Antibody mutations against a Mesorhizobium DUF6894 protein

The target is a DUF6894 domain-containing protein from an unclassified Mesorhizobium.

Target sequence: MPRYFFDINANGRHTADEIGVNLNSPDDVRHAVSWTLTAIAMEAKQPGPRSYIASVRDEFGDVVYTATLTFTDTFDEARRLP

Starting antibody Fv, numbered sequentially along each chain: VH: QVQLQESGPGLVKPSETLSLTCTVSGFSVSDYDNHWVRQAPGKGLEWLGVIYSDGSTDYNTPFTSRLTISVDTSKNQFSLKLSSVTAADTAVYYCARLFHHALDHWGQGTLVTVSS VL: EIVLTQSPDFQSVTPKEKVTITCRASQSVSFNLHWYQQKPDQSPKLLIKHISLELSGIPSRFSGSGSGTDFTLTINSLEAEDAATYYCQQNKDGISTFGQGTKLEIK

Predicted starting complex, target first:
Amino acid sequence: MPRYFFDINANGRHTADEIGVNLNSPDDVRHAVSWTLTAIAMEAKQPGPRSYIASVRDEFGDVVYTATLTFTDTFDEARRLP
Amino acid sequence: QVQLQESGPGLVKPSETLSLTCTVSGFSVSDYDNHWVRQAPGKGLEWLGVIYSDGSTDYNTPFTSRLTISVDTSKNQFSLKLSSVTAADTAVYYCARLFHHALDHWGQGTLVTVSS
Amino acid sequence: EIVLTQSPDFQSVTPKEKVTITCRASQSVSFNLHWYQQKPDQSPKLLIKHISLELSGIPSRFSGSGSGTDFTLTINSLEAEDAATYYCQQNKDGISTFGQGTKLEIK
Repeated sequence: MPRYFFDINANGRHTADEIGVNLNSPDDVRHAVSWTLTAIAMEAKQPGPRSYIASVRDEFGDVVYTATLTFTDTFDEARRLP
Repeated sequence: QVQLQESGPGLVKPSETLSLTCTVSGFSVSDYDNHWVRQAPGKGLEWLGVIYSDGSTDYNTPFTSRLTISVDTSKNQFSLKLSSVTAADTAVYYCARLFHHALDHWGQGTLVTVSS
Repeated sequence: EIVLTQSPDFQSVTPKEKVTITCRASQSVSFNLHWYQQKPDQSPKLLIKHISLELSGIPSRFSGSGSGTDFTLTINSLEAEDAATYYCQQNKDGISTFGQGTKLEIK
């Protein structure tokens, strides 16, 4: 069963995966990454723009998949002005 | 290779302060959220608190008046102080690293006995 | 405060049998439910994260499932080395709690 390592950059803070997960297909990698990034974003405490980047490495150290989750917001400044 | 190692006195007298240090290697203490967990003999795991990568802390409610967690980035260490200890604080104390909501690496634990 | 209640507290089991351990949360923990194995005189070891993500280096006989408040750890063909205490843990909003533990013994 192929082994993959999910390195995460959360708003500039980098954390490396030393354990890894076992996944059988590219679709499984895509689902596991989406699941992981969504979980991280749901527990984020800071307001405003944020970005989470997953870099997936295989057993040879090569990055084989990258995914990004971002949140951006704007206020409607026209409604806030007198 | 990621490693965490607890160190400190194994025996503490009642009413004194329990003080432990976790030395980490293979990662920077300031890049991760780092936790303290304890286990009384024959009992389950009890979460004590966390020091976040930004230096802020959260403590389990029963310990908020007695517990302090701190970090020393120059030594790659984080520490626990628990004041006014009683026999109920006798436990194995673990430090652990958080990676994406789970405690993926743990120290081997150190037994602290509170006894006269 | 989120309380995690495991069942059973203790089970004596025969090798090759399927074992199911449950964890019930007092309120929803979303995806933030993890399982740990602790063998005698050892530190806890992360077994399953985010309910069902299977980690490299963990035997495929271990699996996790559930949602919301009800979660299950399954060992599909128990082996003698699986004699250990198993804990569920939630880490929602940065605050952790653990279940009381389930001890498995091998006959």

All structures and binding outcomes here are computational predictions, and none has been measured.

What happens when heavy Phe99Leu and His100Tyr are made together? In CDR-H3 of the starting design, our first parent, Phe99 lies along target Thr15, Ala16 and Asp17, and His100 rests against target Ile8.

Prediction: The pair is damaging, and the parent stays. The variant has no reliable modelled pose, so contacts cannot explain the loss or assign it to either mutation.

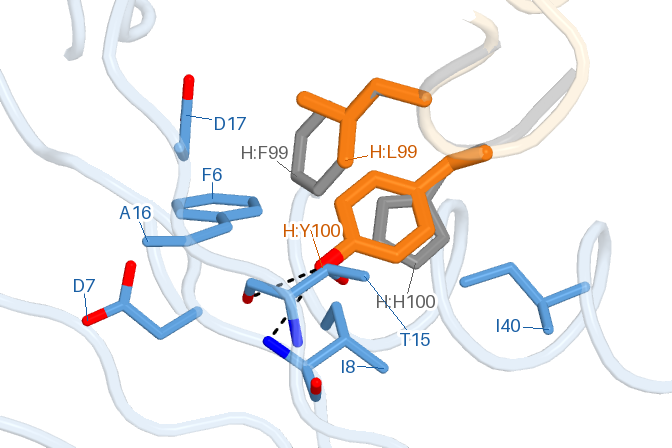
Heavy Phe99Leu and His100Tyr near target Ile8, Thr15, Ala16 and Asp17, with old side chains in gray, new ones in orange and target residues in blue. In every panel, a dashed line is a polar contact in that particular model; a bond that most other predictions lack is treated as absent in the text.

How does light Leu55Trp fare? This CDR-L2 leucine only grazes the target loop running from Ile19 to Asn22.

Prediction: Binding is expected to weaken, and the complex cannot be modelled with confidence. Tryptophan's double ring may need more room than this site offers.

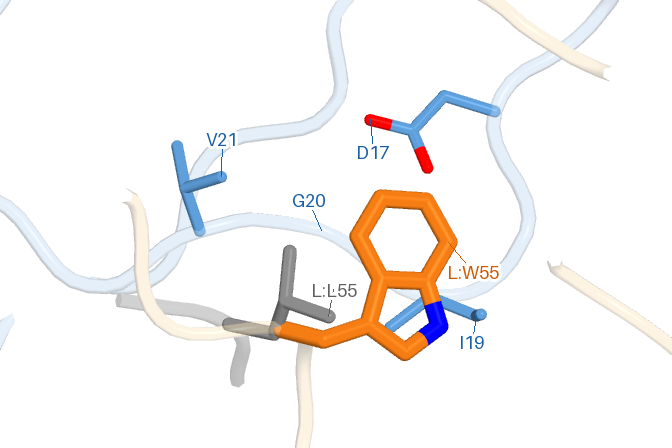
Light Leu55Trp, overlaid on the parent's pose, beside target Ile19, Gly20 and Val21.

What about heavy Arg97Lys with Asp104Ser? In CDR-H3, Arg97 forms a salt bridge with target Glu18, while Asp104 touches target Ile19 and holds its negative charge near that same glutamate.

Prediction: The variant is modelled as a weaker binder, with an uncertain pose. Removing the aspartate should ease repulsion, but the shorter lysine may fail to reproduce arginine's salt bridge. The two effects cannot be separated.

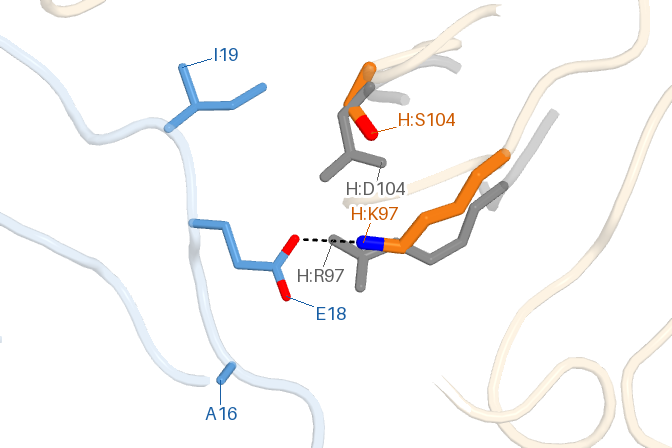
Heavy Arg97Lys and Asp104Ser with target Ala16, Glu18 and Ile19.

What comes of combining heavy Asp31Ser and Phe99Trp? Asp31, in CDR-H1, makes a backbone hydrogen bond to target Arg13, and Phe99 covers target Thr15 to Asp17.

Prediction: Together they are damaging, and no dependable pose emerges. Serine can offer the same backbone bond, which makes the bulkier tryptophan a plausible, though unproven, cause.

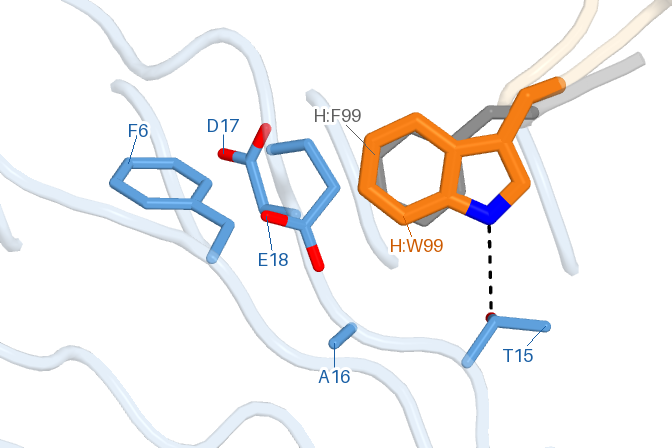
Heavy Phe99Trp beside target Phe6 and Thr15 through Glu18.

How does the interface respond to heavy Asp33Gly and Ser53Thr? Both original residues meet target Arg13, Asp33 through a salt bridge from CDR-H1 and Ser53 by close contact from CDR-H2.

Prediction: Computed binding is weaker, and the antibody's placement is unclear. Glycine cannot form the salt bridge, but its added flexibility or threonine's extra methyl group could also be responsible.

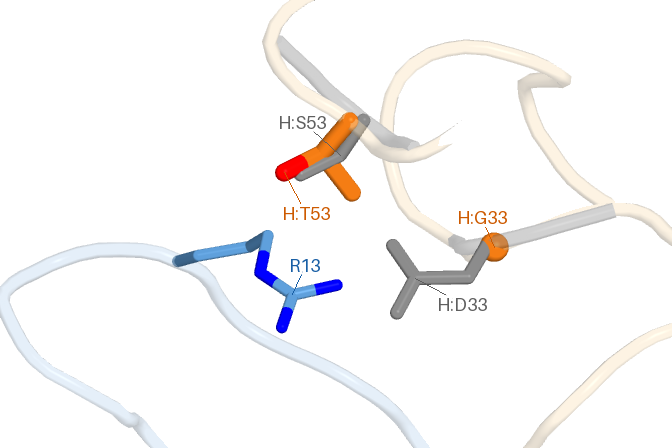
Heavy Asp33Gly and Ser53Thr, overlaid on the parent's pose, around target Arg13.

What does light Asn32Tyr do? The asparagine, in CDR-L1, sits just within reach of target Glu43.

Prediction: This mutation is damaging. The large aromatic ring may crowd the site, though without a trustworthy pose that remains a guess.

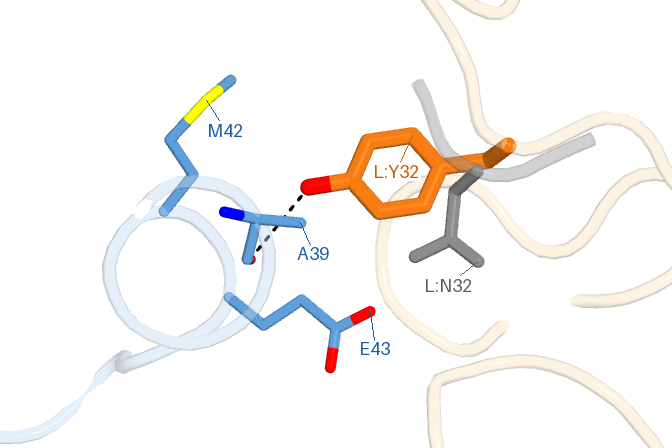
Light Asn32Tyr near target Ala39, Met42 and Glu43.

What is the effect of heavy Tyr32Leu? This CDR-H1 tyrosine leans on target Thr15 and hydrogen bonds to the backbone of target Ala16.

Prediction: Weaker binding is expected, and the model does not settle on a pose. Leucine has neither the flat ring nor the hydroxyl, so it probably cannot do both of tyrosine's jobs.

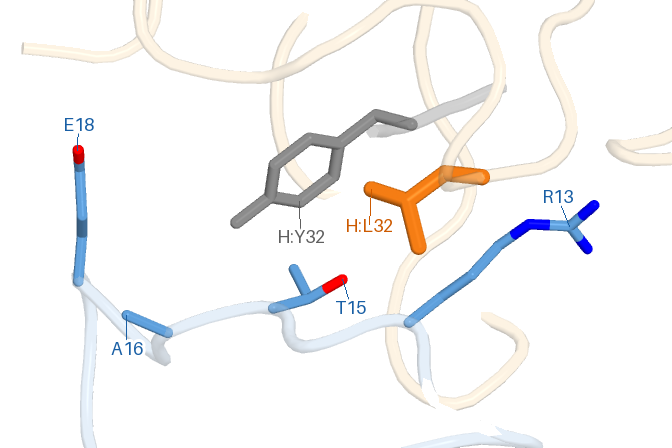
Heavy Tyr32Leu with target Arg13, Thr15, Ala16 and Glu18.

How does light Leu53Ile compare with the parent? The CDR-L2 leucine brushes Ala32 and Thr36 on the target's helix.

Prediction: The swap is damaging, so the starting design remains the parent. There is no reliable pose to inspect, but isoleucine branches closer to the backbone and may fit this loop less well.

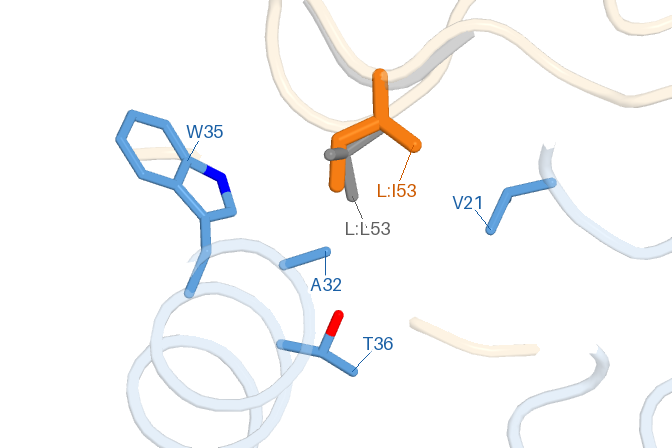
Light Leu53Ile near target Val21, Ala32, Trp35 and Thr36.

What follows from light Glu54Gln? This CDR-L2 glutamate pairs with target Asn22 through a hydrogen bond between their backbones.

Prediction: Modelled binding is far stronger, and this variant becomes the parent. Glutamine keeps the backbone bond and adds a side-chain hydrogen bond to target Asn22. Light Leu55 now contacts target Ile19 and bonds through its backbone to target Asn22, while light Ser56 trades a hydrogen bond with target Arg3 for one with the backbone of target Ile19. A neutral amide can both donate and accept hydrogen bonds, which likely helps this whole stretch settle against the target loop.

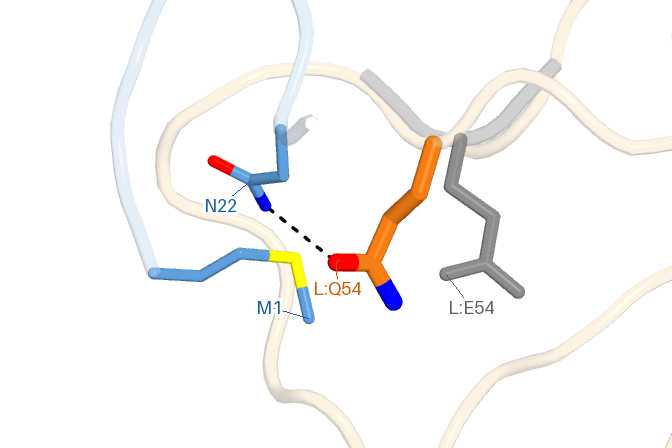
Light Glu54Gln beside target Met1 and Asn22.

What if heavy Phe99Leu is paired with light Phe31Leu? The heavy phenylalanine spans target Thr15 to Asp17, and the light one, in CDR-L1, meets Trp35, Thr38, Ala39 and Met42 on the target's helix.

Prediction: The pair is advantageous, and both mutations carry forward. Heavy Leu99 keeps target Ala16 and Asp17, and light Leu31 keeps target Trp35 and Ala39. Contacts thin out here and elsewhere, so they do not explain the gain, although smaller side chains may seat more easily. Since heavy Phe99Leu also appeared in the first variant, suspicion for that loss shifts toward heavy His100Tyr.

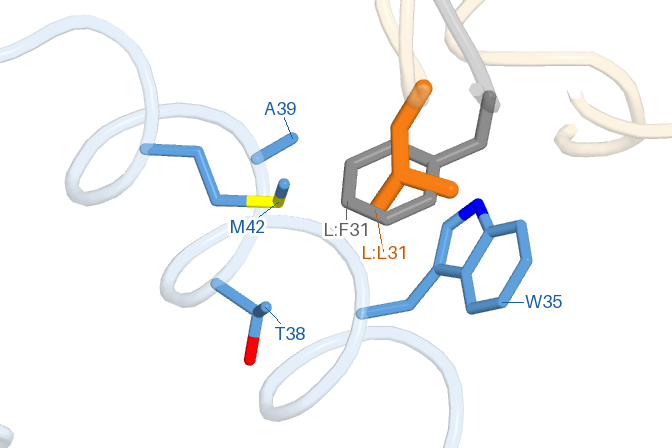
Light Phe31Leu against target Trp35, Thr38, Ala39 and Met42.

How does heavy Tyr32Gln fare in this parent? The tyrosine still rests on target Thr15 and bonds to the backbone of target Ala16.

Prediction: It is severely damaging, and tyrosine stays. Glutamine only skims target Arg13 and Thr15. Heavy Ser53, Leu99 and His100 also lose their contacts with target Arg13, Ala16 and Phe6, respectively. With both a hydrophobic and a polar replacement disfavored, the site seems to need tyrosine's combination of ring and hydroxyl, perhaps to position the neighboring loops too.

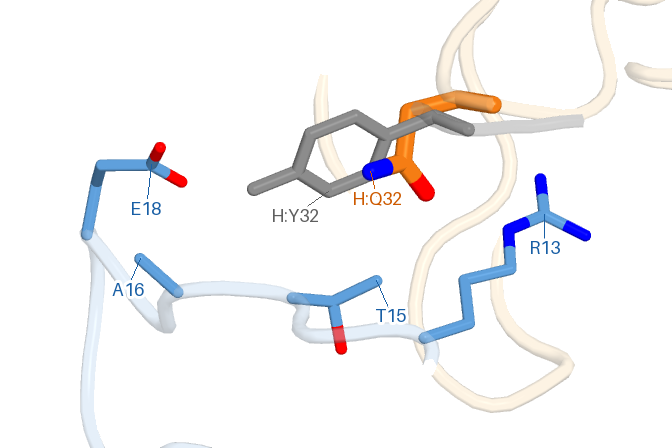
Heavy Tyr32Gln with target Arg13, Thr15, Ala16 and Glu18.

What do heavy His101Leu and light Ser52Ile do together? The CDR-H3 histidine contacts target Ile40 and Glu43, while the CDR-L2 serine hardly reaches target Trp35.

Prediction: Binding is computed to be stronger, and both mutations join the parent. Heavy Leu101 keeps the histidine's partners and adds target Ala39, light Ile52 settles against target Trp35, and light His50 gains contact with target Thr36. Both new side chains are hydrophobic, which probably suits this largely nonpolar face of the helix, but neither can be credited alone.

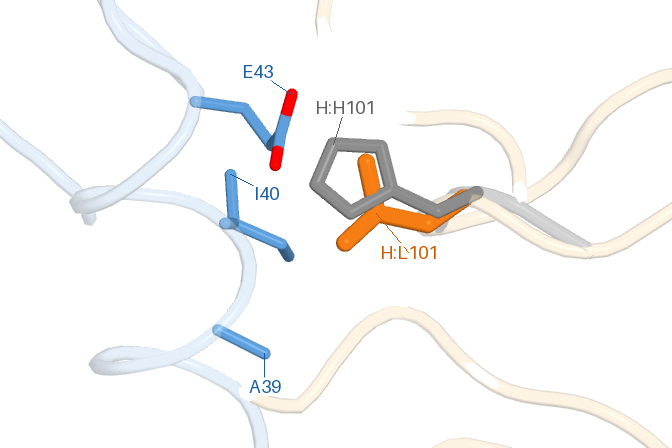
Heavy His101Leu against target Ala39, Ile40 and Glu43.

What about light Leu31Met? In the current parent, this leucine lies against target Trp35, Thr38 and Ala39.

Prediction: Methionine is tolerated, with no clear gain, so leucine is kept. It touches the same target residues, although light His50 loses contact with target Ala39 and light Asp93 loses a backbone bond to target Lys45. A flexible side chain of similar size apparently fills the space about as well.

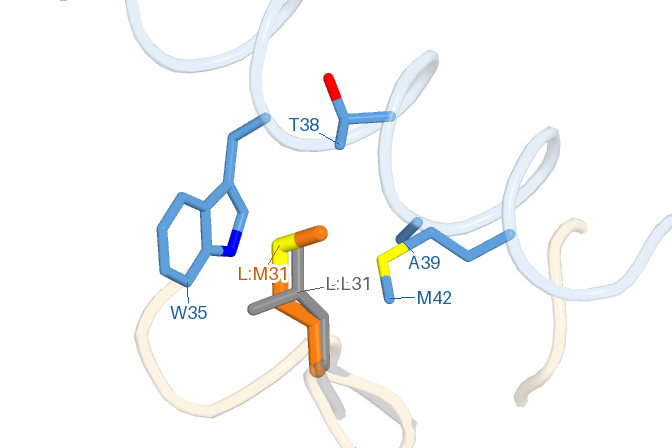
Light Leu31Met against target Trp35, Thr38, Ala39 and Met42.

What happens with heavy Asp31Trp and light Asp93Trp? The heavy aspartate bonds through its backbone to target Arg13. The light one, in CDR-L3, does likewise with target Glu43 and Lys45, while its charge sits close to that of the glutamate.

Prediction: Expected binding is essentially unchanged, and the parent stands. The backbone bonds to target Arg13 and Glu43 survive, but the one to Lys45 goes. Light Trp93 spreads over target Glu43, Ala44 and Lys45. Extra contact and the removal of a like charge bring no net benefit in this pair, suggesting that these positions contribute mostly through their backbones.

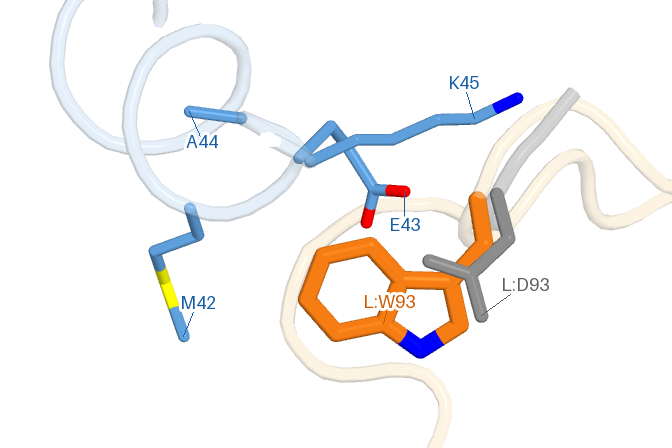
Light Asp93Trp beside target Met42 through Lys45.

How do heavy Tyr52Phe and Leu99Tyr perform? Tyr52, in CDR-H2, has only glancing contact with target Lys45, and Leu99 now runs along target Thr15, Ala16 and Asp17.

Prediction: The combination is damaging and is set aside. Heavy Tyr99 hydrogen bonds to the target backbone at Phe6, Thr15, Ala16 and Asp17, and to the Thr15 side chain. However, heavy Tyr32 loses its bond to target Ala16, and heavy Asp33 and Ser53 both let go of target Arg13. The larger ring may make its bonds at the cost of displacing its neighbors, though heavy Tyr52Phe could contribute.

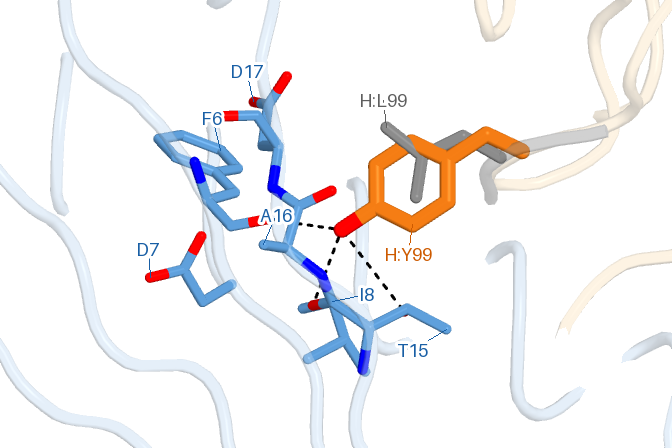
Heavy Leu99Tyr among target Phe6, Ile8, Thr15, Ala16 and Asp17.

What results from light Leu31Lys with Lys92His? Leu31 contacts target Trp35, Thr38 and Ala39, while Lys92, in CDR-L3, scarcely meets target Glu43.

Prediction: The pair is tolerated but does not replace the parent. Light Lys31 stays against target Trp35 and Ala39 and hydrogen bonds to target Thr38, and light His92 bonds to target Glu43. Lysine's hydrocarbon stem probably stands in for leucine. The new bonds may be offset as light Ser30 and His50 lose touch with target Met42 and Ala39, respectively.

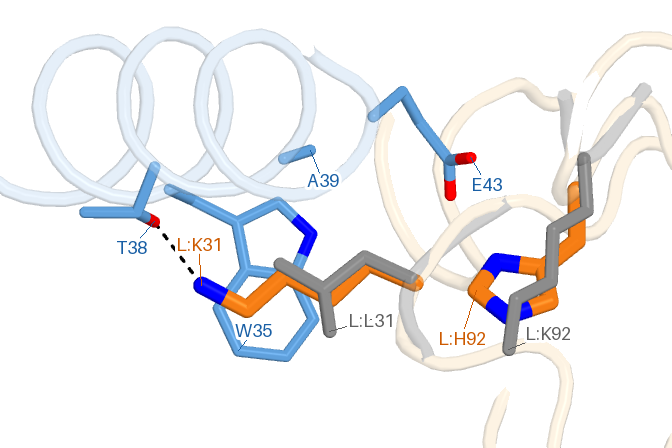
Light Leu31Lys and Lys92His with target Trp35, Thr38, Ala39 and Glu43.

Where do heavy Leu99Phe and light Lys92Gly leave the design? The leucine lines target Thr15 to Asp17, and the lysine is at the margin of target Glu43.

Prediction: Modelled binding weakens, and neither mutation is kept. Phenylalanine touches the same residues as leucine, glycine remains peripheral, and a hydrogen bond to target Glu43 passes from light Asn32 to light Ser30. These shifts explain little. A preference for leucine at heavy 99 would fit the earlier variants, but glycine might also loosen CDR-L3.

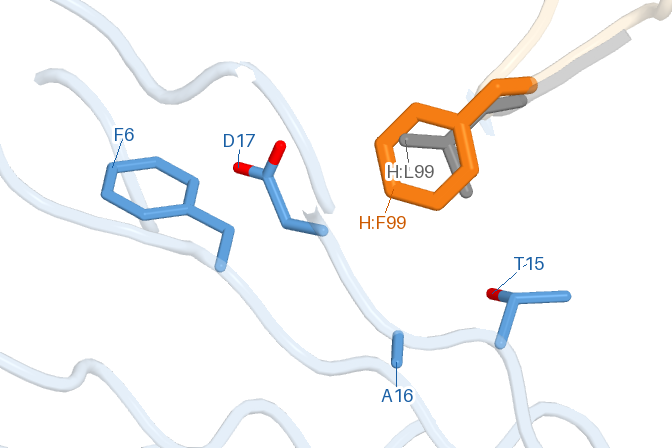
Heavy Leu99Phe beside target Phe6, Thr15, Ala16 and Asp17.

What does heavy Asp33Pro do? This CDR-H1 aspartate forms the salt bridge with target Arg13.

Prediction: Computed binding is about the same, and the parent is retained. Proline makes no lasting contact with the target, and heavy Ser53 also loses target Arg13. The salt bridge may therefore add little, or proline's rigidity may compensate for it. Either reading suggests that the earlier loss with heavy Asp33Gly and Ser53Thr involves more than the missing charge.

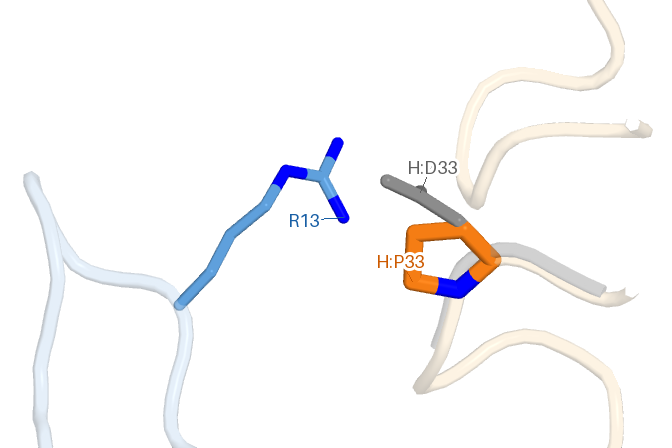
Heavy Asp33Pro near target Arg13.

The best design overall carries heavy Phe99Leu and His101Leu with light Phe31Leu, Ser52Ile and Glu54Gln. Its predicted binding is far stronger than that of the starting design, and its interface is modelled with confidence.

Final sequence: VH: QVQLQESGPGLVKPSETLSLTCTVSGFSVSDYDNHWVRQAPGKGLEWLGVIYSDGSTDYNTPFTSRLTISVDTSKNQFSLKLSSVTAADTAVYYCARLLHLALDHWGQGTLVTVSS VL: EIVLTQSPDFQSVTPKEKVTITCRASQSVSLNLHWYQQKPDQSPKLLIKHIILQLSGIPSRFSGSGSGTDFTLTINSLEAEDAATYYCQQNKDGISTFGQGTKLEIK

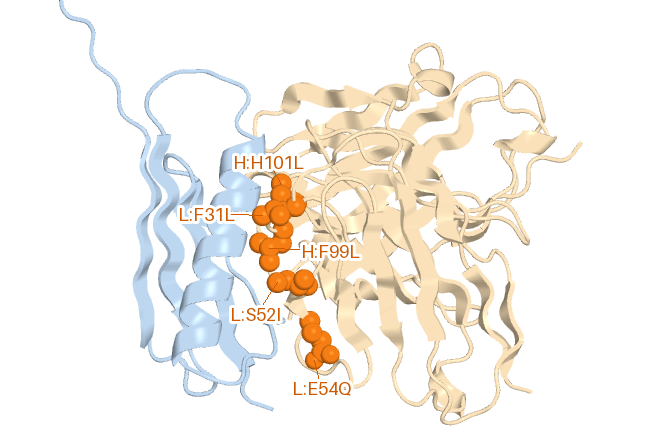
The whole final complex, with the target in pale blue, the antibody in pale orange and side chains that differ from the start as orange spheres.

For the target loop from Ile19 to Asn22, the predictions favor backbone hydrogen bonds with CDR-L2 and a neutral amide at light 54, the only gain traced to a single mutation. Against the target helix from Trp35 to Glu43, they favor medium-sized hydrophobic side chains: leucine at light 31 and heavy 101, and isoleucine at light 52, each adopted as part of a pair. Light 31 also accepts methionine, or lysine alongside light His92.

Along target Thr15 to Glu18, the predictions favor keeping tyrosine at heavy 32 and, less certainly, leucine at heavy 99, histidine at heavy 100 and the salt-bridging arginine at heavy 97. Heavy 31 and light 93, which bond through their backbones, appear more permissive, and heavy 33 can exchange its charge for proline.

The mutations to avoid, by these predictions, are replacements of heavy Tyr32, large rings at light 32 or 55, and isoleucine at light 53. Aromatic residues at heavy 99 also warrant caution, because new contacts there can come with the loss of others nearby.